# A helical minibinder against an Intestinibaculum porci acetyltransferase

A phenylalanine sits on a loop of this acetyltransferase from Intestinibaculum porci, with a threonine close by. The site around it takes in strands carrying both hydrophobic and acidic side chains, and a helix bearing a histidine and a lysine. An 89-residue minibinder meets this surface with its second and third helices.

Target sequence: MRIRLYKRDDLDDIMKLYYNAVHNINAQDYSDDELDVMAPQTADRYHWEASLAKNHTIVAEGDEGLLGFGNIGSTGFLDCLYVDVDHLHEGVAEAMLKHLENYAKAKGNHIINVYSPITAQAFFEKHGYALIEEAISEHKGVRILKYLMEKKF

Starting binder sequence: MREGLSEEERREEERRERLYREVREAVKELRKALEQGEPESEREARRYLVLIRRAYDLVAELDDPELTEEVYALADRLEEKVARYRRRR

A model of the two together, with the target as the first chain:
């Protein structure tokens, strides 16, 4: 497994990985309607490219393709952390998180925030993130519960 | 005659108008936070981050390039203030 910077050529693989992760992993804690809002079947390629380019975006690369991707913004806001459904429990999320945290610290950030889906709350708690508050967003009349979490260095 | 809209078209128009109101309120909150300046506490820094994230979520549902550009510009400025505060600490 190698962690490297995102490249534009990764975009289609990232979008597929994200869709599959949401609909197969987050399905444990979200209804079909909630999953469809989080990861719609028709993806907006333009907004994906803009979002990934705005942040410090990395991929975890294996022998047969991408194992995961994640990113963090200049404020210390962790936006994405997703693992390929076929490579769960292989330390991929942990390796990416460590990289993103080290990047944020090197940039002078002493605090990282994340809106954790329900599914990932235990993972972030294990890695030193504390629950700050519940966060509810609404898309097309569907309410999505996530947790605003925070790690201080 | 404006009454050619179906029930579904009326519901969609009402949702879009509500969304425009929510985006305008989010823009107002971003501008108010910018006037206040850099956050003076971590609680205030988190409040700024929440305002920014909500504004991004709202404008993503709206196909309005001018409003999207305005939200992004305001959010970028406020993000810079949060980042400066956090680096200082």
């Amino acid at each position: 497994m190698r962690i490297r910077l995102y490249k534009r050529d990764d975009l289609d693989d990232i979008m597929k990985l994200y869709y599959n992760a949401v609909h197969n992993i987050n399905a444990q804690d979200y209804s079909d309607d909630e999953l469809d809002v989080m990861a719609p079947q028709t993806a907006d390629r333009y907004h994906w490219e803009a979002s990934l380019a705005k942040n410090h975006t990395i991929v975890a690369e294996g022998d047969e393709g991408l194992l995961g991707f994640g990113n963090i913004g200049s404020t210390g806001f962790l936006d994405c952390l997703y693992v390929d459904v076929d490579h769960l429990h292989e330390g991929v999320a942990e390796a990416m998180l460590k990289h993103l945290e080290n990047y944020a610290k090197a940039k002078g950030n002493h605090i990282i925030n994340v809106y954790s889906p329900i599914t990932a709350q235990a993972f972030f708690e294990k890695h030193g993130y504390a629950l700050i508050e519940e966060a509810i967003s609404e898309h097309k009349g569907v309410r999505i519960l996530k947790y605003l979490m925070e790690k201080k260095f | 005659m404006r009454e050619g809209l179906s029930e579904e078209e009326r519901r969609e128009e009402e949702r879009r108008e509500r969304l425009y109101r929510e985006v305008r309120e989010a823009v107002k909150e971003l501008r108010k936070a910018l006037e206040q300046g850099e956050p003076e506490s971590e609680r205030e820094a988190r409040r700024y981050l929440v305002l920014i994230r909500r504004a991004y979520d709202l404008v993503a549902e709206l196909d309005d390039p001018e409003l999207t550009e305005e939200v992004y510009a305001l959010a970028d400025r406020l993000e810079e203030k949060v980042a400066r505060y956090r680096r200082r600490r």

All structures and binding effects described here come from computation, and none is an experimental result. Each variant is compared with the baseline, meaning the best design up to that point. Mutations are always in the binder.

## The strands and the T75 loop

Q: What happens when E42R, R46V and D76E are made together?

A: The variant ranks far lower. In the baseline, binder E42 lies against target I111, near the like charge of E150. Binder R46 touches target I132 and forms a salt bridge with E150, while binder D76 pairs with target K54. The variant has no reliable modelled placement, so its contacts are unknown and no single mutation can be blamed.

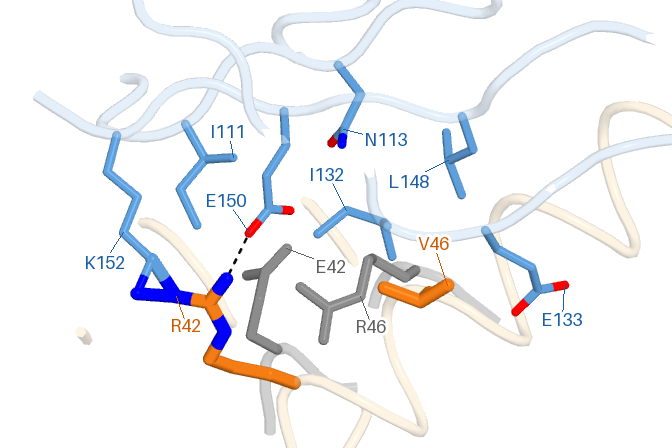
R46V and E42R near target I111, I132 and E150, with old side chains gray, new ones orange and target residues blue. The close-ups each come from a single predicted structure, whose polar contacts are dashed; the text goes by what most predictions agree on, which may be fewer bonds.

Q: How does R86Y fare, on helix 3?

A: Predicted binding is greatly reduced. Binder R86 hydrogen-bonds to target N113 and the backbone of T75, and rests against I111. With tyrosine, the model settles on no clear arrangement. A rigid ring with one hydroxyl probably cannot replace a flexible chain tipped with several hydrogen-bond donors.

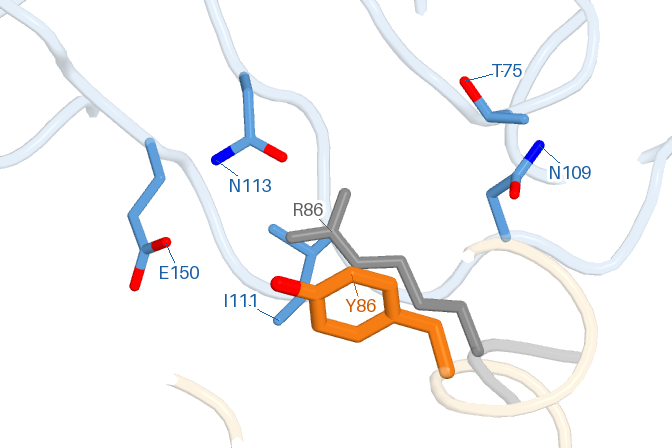
R86Y beside target T75, I111 and N113.

Q: What does E79H do, on the same helix?

A: It ranks lower. Binder E79 makes a salt bridge with target K54 and leans on T75. Histidine is mostly uncharged, so losing that pairing is a plausible cause, although the variant's position is too uncertain to show it.

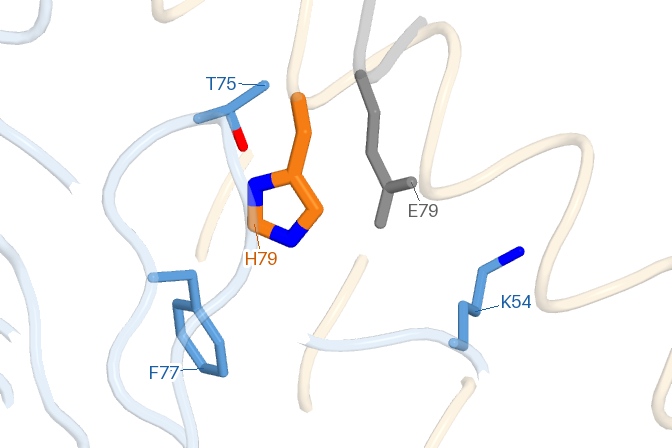
E79H with target K54, T75 and F77.

Q: What about R53W, in helix 2?

A: Predicted binding is reduced. Binder R53 pairs with target D79 and lies on Y115. Tryptophan gives up the salt bridge, keeps Y115 and reaches target A135, I136 and S137. Binder L49 now touches target N113, and the backbones of L49 and V50 hydrogen-bond to Y115. However, binder L49 and V82 both leave target T75, and binder E42 leaves I111. The large ring seems to shift the binder, gaining contacts at the expense of established ones.

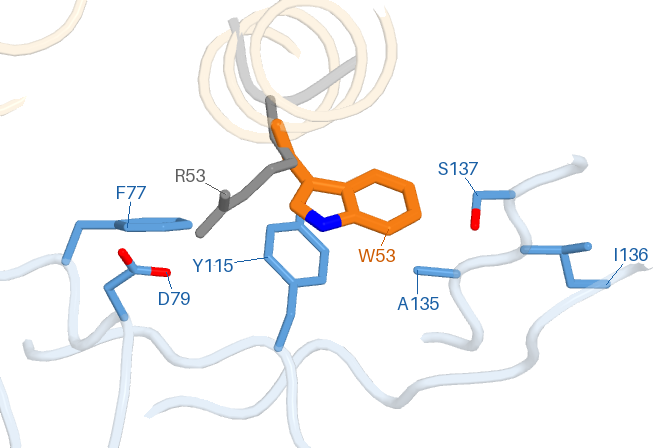
R53W among target D79, Y115, A135, I136 and S137.

Q: What is the effect of R46A, D76P and E79D?

A: This combination ranks lower, and its bound position is unclear. Alanine cannot reach target I132 and E150 as binder R46 does. The other mutations alter the binder's acidic partners for target K54, removing one and shortening the other. Proline may also distort helix 3. These effects cannot be separated.

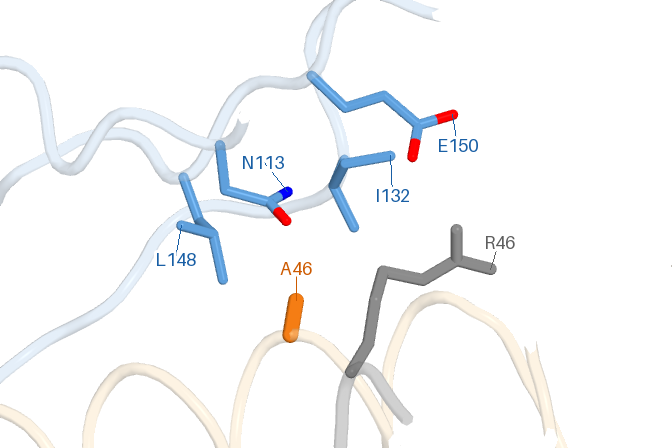
R46A facing target I132, L148 and E150.

Q: How does R86V compare with the baseline?

A: It ranks far lower, with no trustworthy model of the complex. Valine's side chain is short and cannot hydrogen-bond to target T75 or N113. Since both an aromatic and a small aliphatic replacement fare poorly, arginine's reach and polar tip are probably what this spot needs.

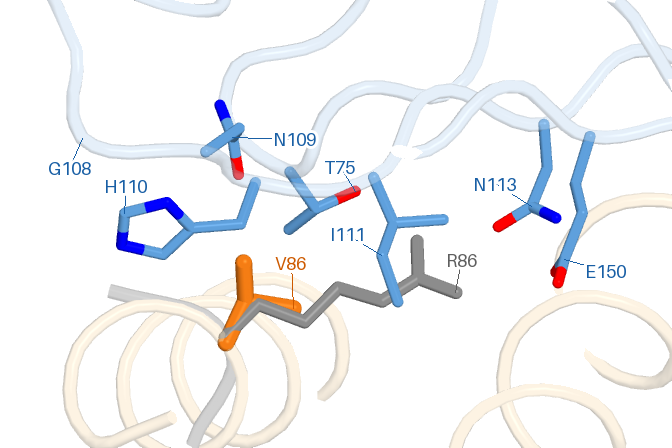
R86V near target T75, I111 and N113.

## H139 and the K54 side

Q: What comes of R53D, E61Q and E79D together?

A: Predicted binding falls sharply. R53D puts an acid where the binder faces target D79, which could turn attraction into repulsion. E61Q neutralizes a side chain that touches and hydrogen-bonds to target H139, and E79D shortens a partner of target K54. No dependable placement emerges, and the result does not judge any of these mutations individually.

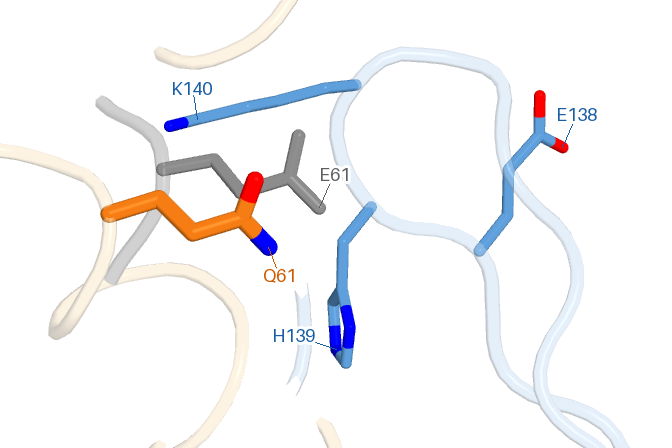
E61Q beside target E138, H139 and K140.

Q: And E61P with V82Y and R87H?

A: The variant ranks far lower. Proline cannot keep binder E61's hydrogen bond to target H139 and may disturb helix 2. Tyrosine adds bulk where binder V82 meets target T75, while binder R87 only grazes target K107, G108 and H110 to begin with. Helix strain and crowding are both possible, but the model is too unsure of the complex to distinguish them.

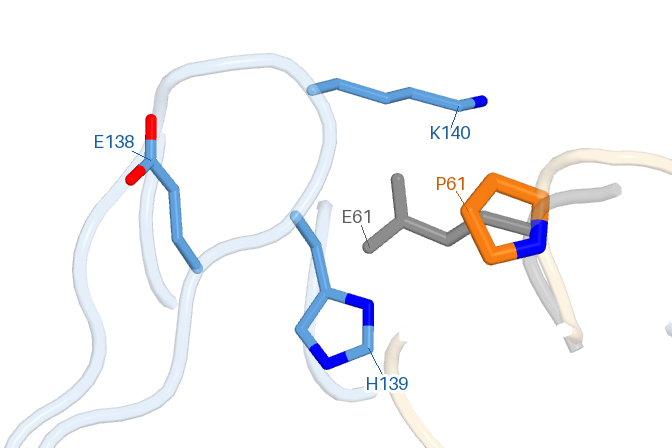
E61P near target E138, H139 and K140, with the variant overlaid on the earlier design's pose.

Q: What does E79Q do on its own?

A: Predicted binding is reduced, and the binder's placement becomes uncertain. Glutamine has nearly the shape of glutamate but no charge. Together with the histidine result, this suggests that binder E79 contributes through its attraction to target K54, beyond simply covering T75.

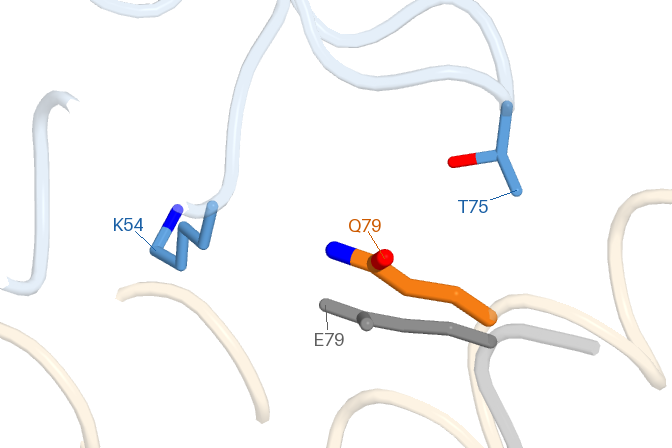
E79Q next to target K54 and T75.

## Around F77

Q: What follows from L49I, in helix 2?

A: Predicted binding is greatly improved, and this variant becomes the baseline. Isoleucine lies against target T75 and F77, just as leucine does. Elsewhere, binder R46 gains contact with target L148, and binder A83 with target S74. Branching closer to the backbone may seat the helix more snugly while keeping the patch hydrophobic, though the contacts alone hardly explain so large a gain.

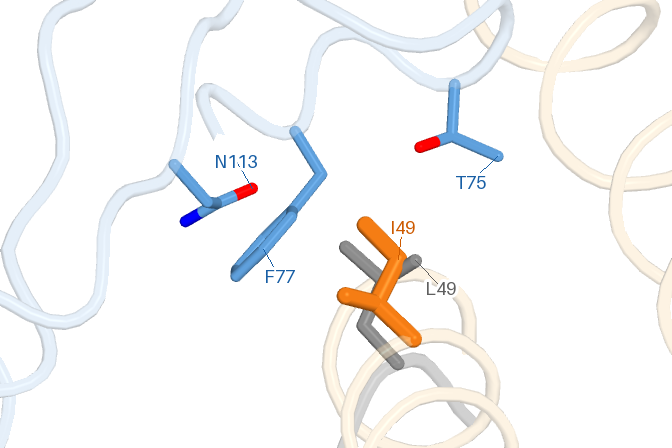
L49I against target T75 and F77.

Q: With I49 in place, how do E42W, R53W and R86L fare?

A: They rank far lower, leaving no clear bound arrangement. Tryptophans replace binder E42, beside target I111, and binder R53, which in this baseline touches F77 and Y115 and pairs with D79. Leucine cannot make binder R86's hydrogen bonds to target T75 and N113. The loss agrees with the earlier single mutations at 53 and 86, and says little about E42W itself.

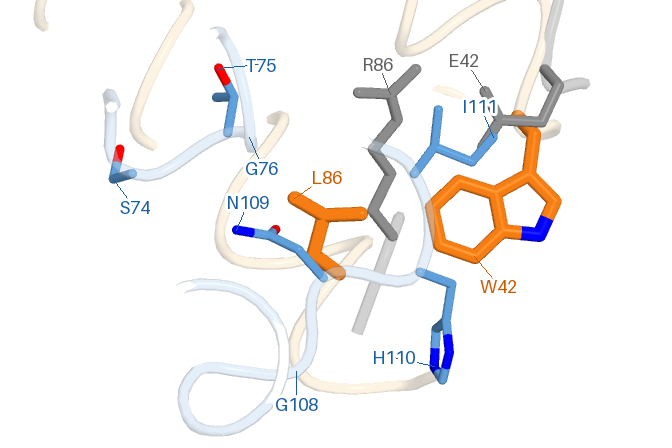
R86L and E42W near target T75, H110 and I111.

Q: What about I49Q, L62Y and E79T?

A: Predicted binding is much reduced. Glutamine brings a polar amide to the hydrophobic contact with target F77, and threonine cannot form a salt bridge with target K54. Binder L62, in a loop, only brushes target H47 in the baseline. Either of the first two losses could matter, but the variant cannot be placed reliably and the blame stays undivided.

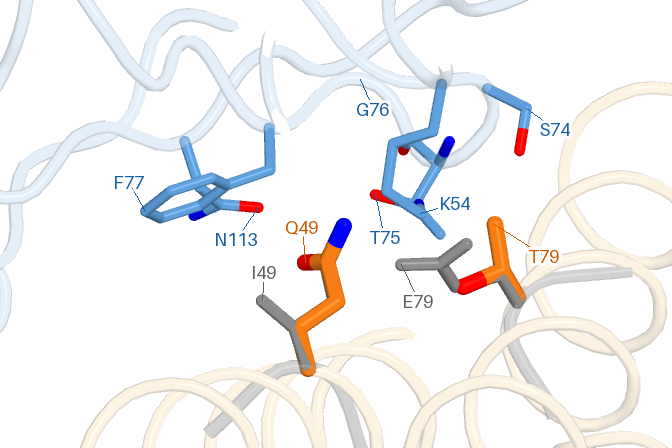
I49Q and E79T near target K54, T75 and F77, with the variant superimposed on the earlier design's pose.

## The histidines and the face of helix 2

Q: What is the result of E61Q with P65R?

A: The pair ranks higher and joins I49 in the baseline. Binder Q61 still touches target H139 but loses the hydrogen bond, and binder D57 now makes one to that histidine. Binder P65 has no consistent target contact, whereas arginine reaches target Y46. Further along helix 3, binder T68 gains a hydrogen bond to target H47, and binder Y72 meets K54. This end of the binder appears to settle more fully onto the target helix, though neither mutation can be credited alone.

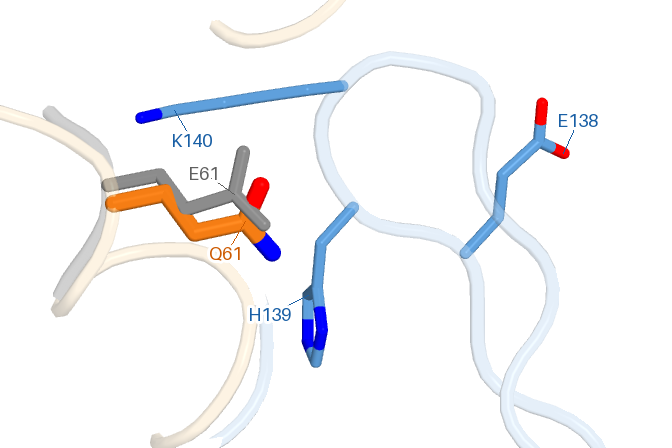
E61Q alongside target E138, H139 and K140.

Q: How do I49Y and R89E perform?

A: The variant ranks far lower. Tyrosine keeps contact with target F77 and replaces the packing on T75 with a hydrogen bond to its backbone. Binder residue 89 only skims target H110 both before and after. Binder D57 loses its hydrogen bond to target H139, while binder V82 and R87 lose contact with target T75 and G108, respectively. The larger ring may prop the helices away from the surface, although a part for the charge reversal cannot be excluded.

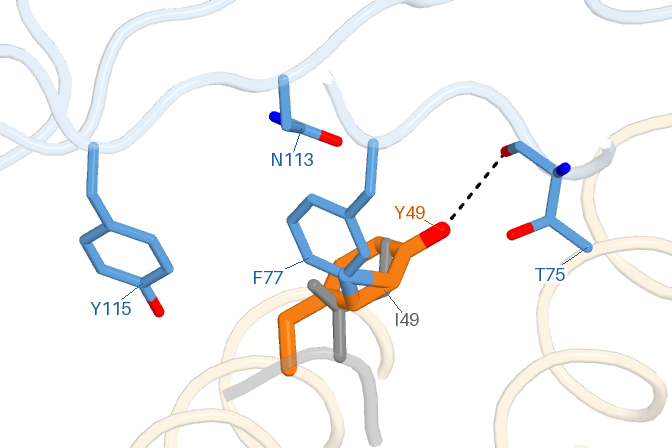
I49Y with target T75, F77, N113 and Y115.

Q: What happens with R46L, R53Q and A60S?

A: Predicted binding is improved, and all three are carried forward. Binder L46 keeps contact with target I132 and L148 but gives up the salt bridge to E150. Binder Q53 stays on target F77 and Y115 without pairing with D79, and binder S60 touches target H47 as alanine does. The salt bridge between binder D76 and target K54 also disappears. These charge pairs are evidently dispensable in this combination, perhaps because the packing survives and leucine suits its hydrophobic neighbours. Which mutation supplies the gain is unresolved.

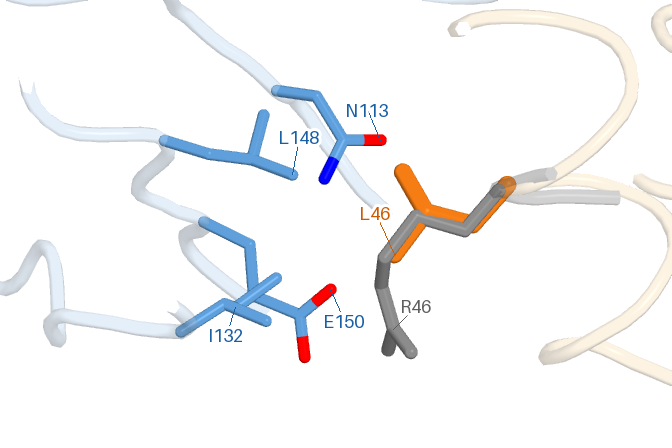
R46L facing target I132, L148 and E150.

Q: What do L46I, V59W and E79Q do to this baseline?

A: They rank lower. Isoleucine only grazes target I132 and L148, where leucine makes firm contact. Binder W59 keeps the backbone hydrogen bond to target H47 and adds packing on Y46, H47 and A50. Binder Q79 stays on target T75 but trades the K54 salt bridge for a hydrogen bond to S74. Binder D57 gains packing on target H139, yet binder T68 loses its bond to H47 and Y72 leaves A50. E79Q is unfavorable alone in the starting design, so it may contribute here, along with the looser fit at 46.

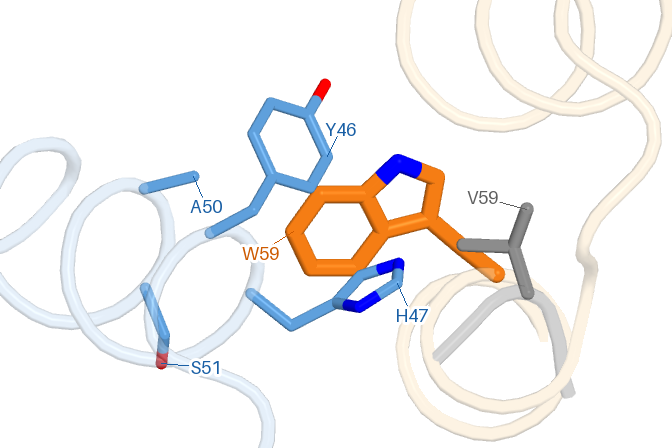
V59W against target Y46, H47, A50 and S51.

Q: And Q53M by itself?

A: Predicted binding is essentially unchanged, so the baseline keeps glutamine. Methionine lies on target F77 and Y115 in the same way, while binder A83 loses contact with target S74. A slender, flexible chain seems to matter more here than whether its tip is polar.

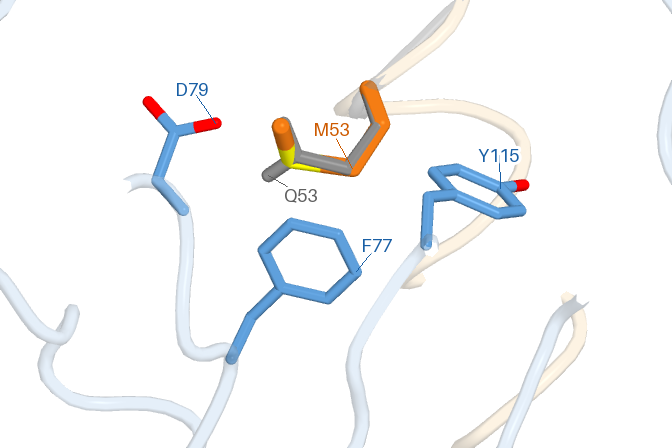
Q53M beside target F77, D79 and Y115.

## The whole interface

The best design carries R46L, L49I, R53Q, A60S, E61Q and P65R. It ranks far higher than the start, and its interface is predicted with confidence.

Final binder sequence: MREGLSEEERREEERRERLYREVREAVKELRKALEQGEPESEREALRYIVLIQRAYDLVSQLDDRELTEEVYALADRLEEKVARYRRRR

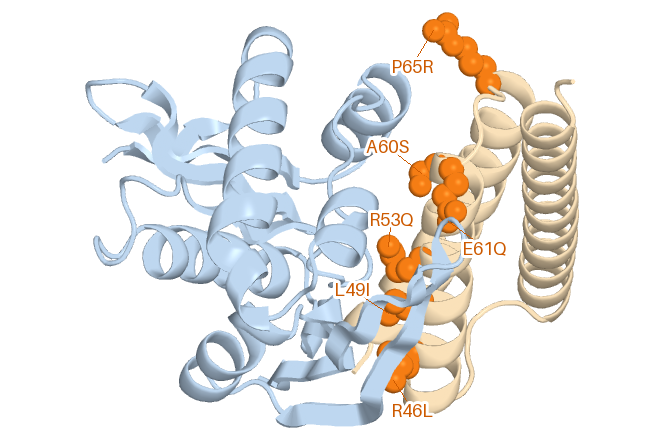
The final complex, with the target pale blue, the binder pale orange and side chains that differ from the start shown as orange spheres.

On helix 2, the predictions favor close packing by moderately sized side chains. Binder position 49 prefers isoleucine against target T75 and F77, the only gain traced to a single mutation. Position 53 takes glutamine or methionine over target F77 and Y115. Leucine at 46 fits target I132 and L148, though its support comes from a combined variant.

On helix 3, they favor specific polar partners: arginine at 86 for target N113 and the T75 backbone, and glutamate at 79 for target K54. Binder Q61 and R65, favored as a pair, extend the interface across target H139 and Y46, with binder D57, T68 and Y72 adding contacts nearby.

The predictions argue against replacing binder R86, removing the charge at 79 or putting tryptophan at 53. Variants with tyrosine or glutamine at 49, or with new helical prolines, also rank lower, though always alongside other mutations. Extra contacts from a bulky ring bring no predicted benefit in these variants, where existing contacts are lost in exchange.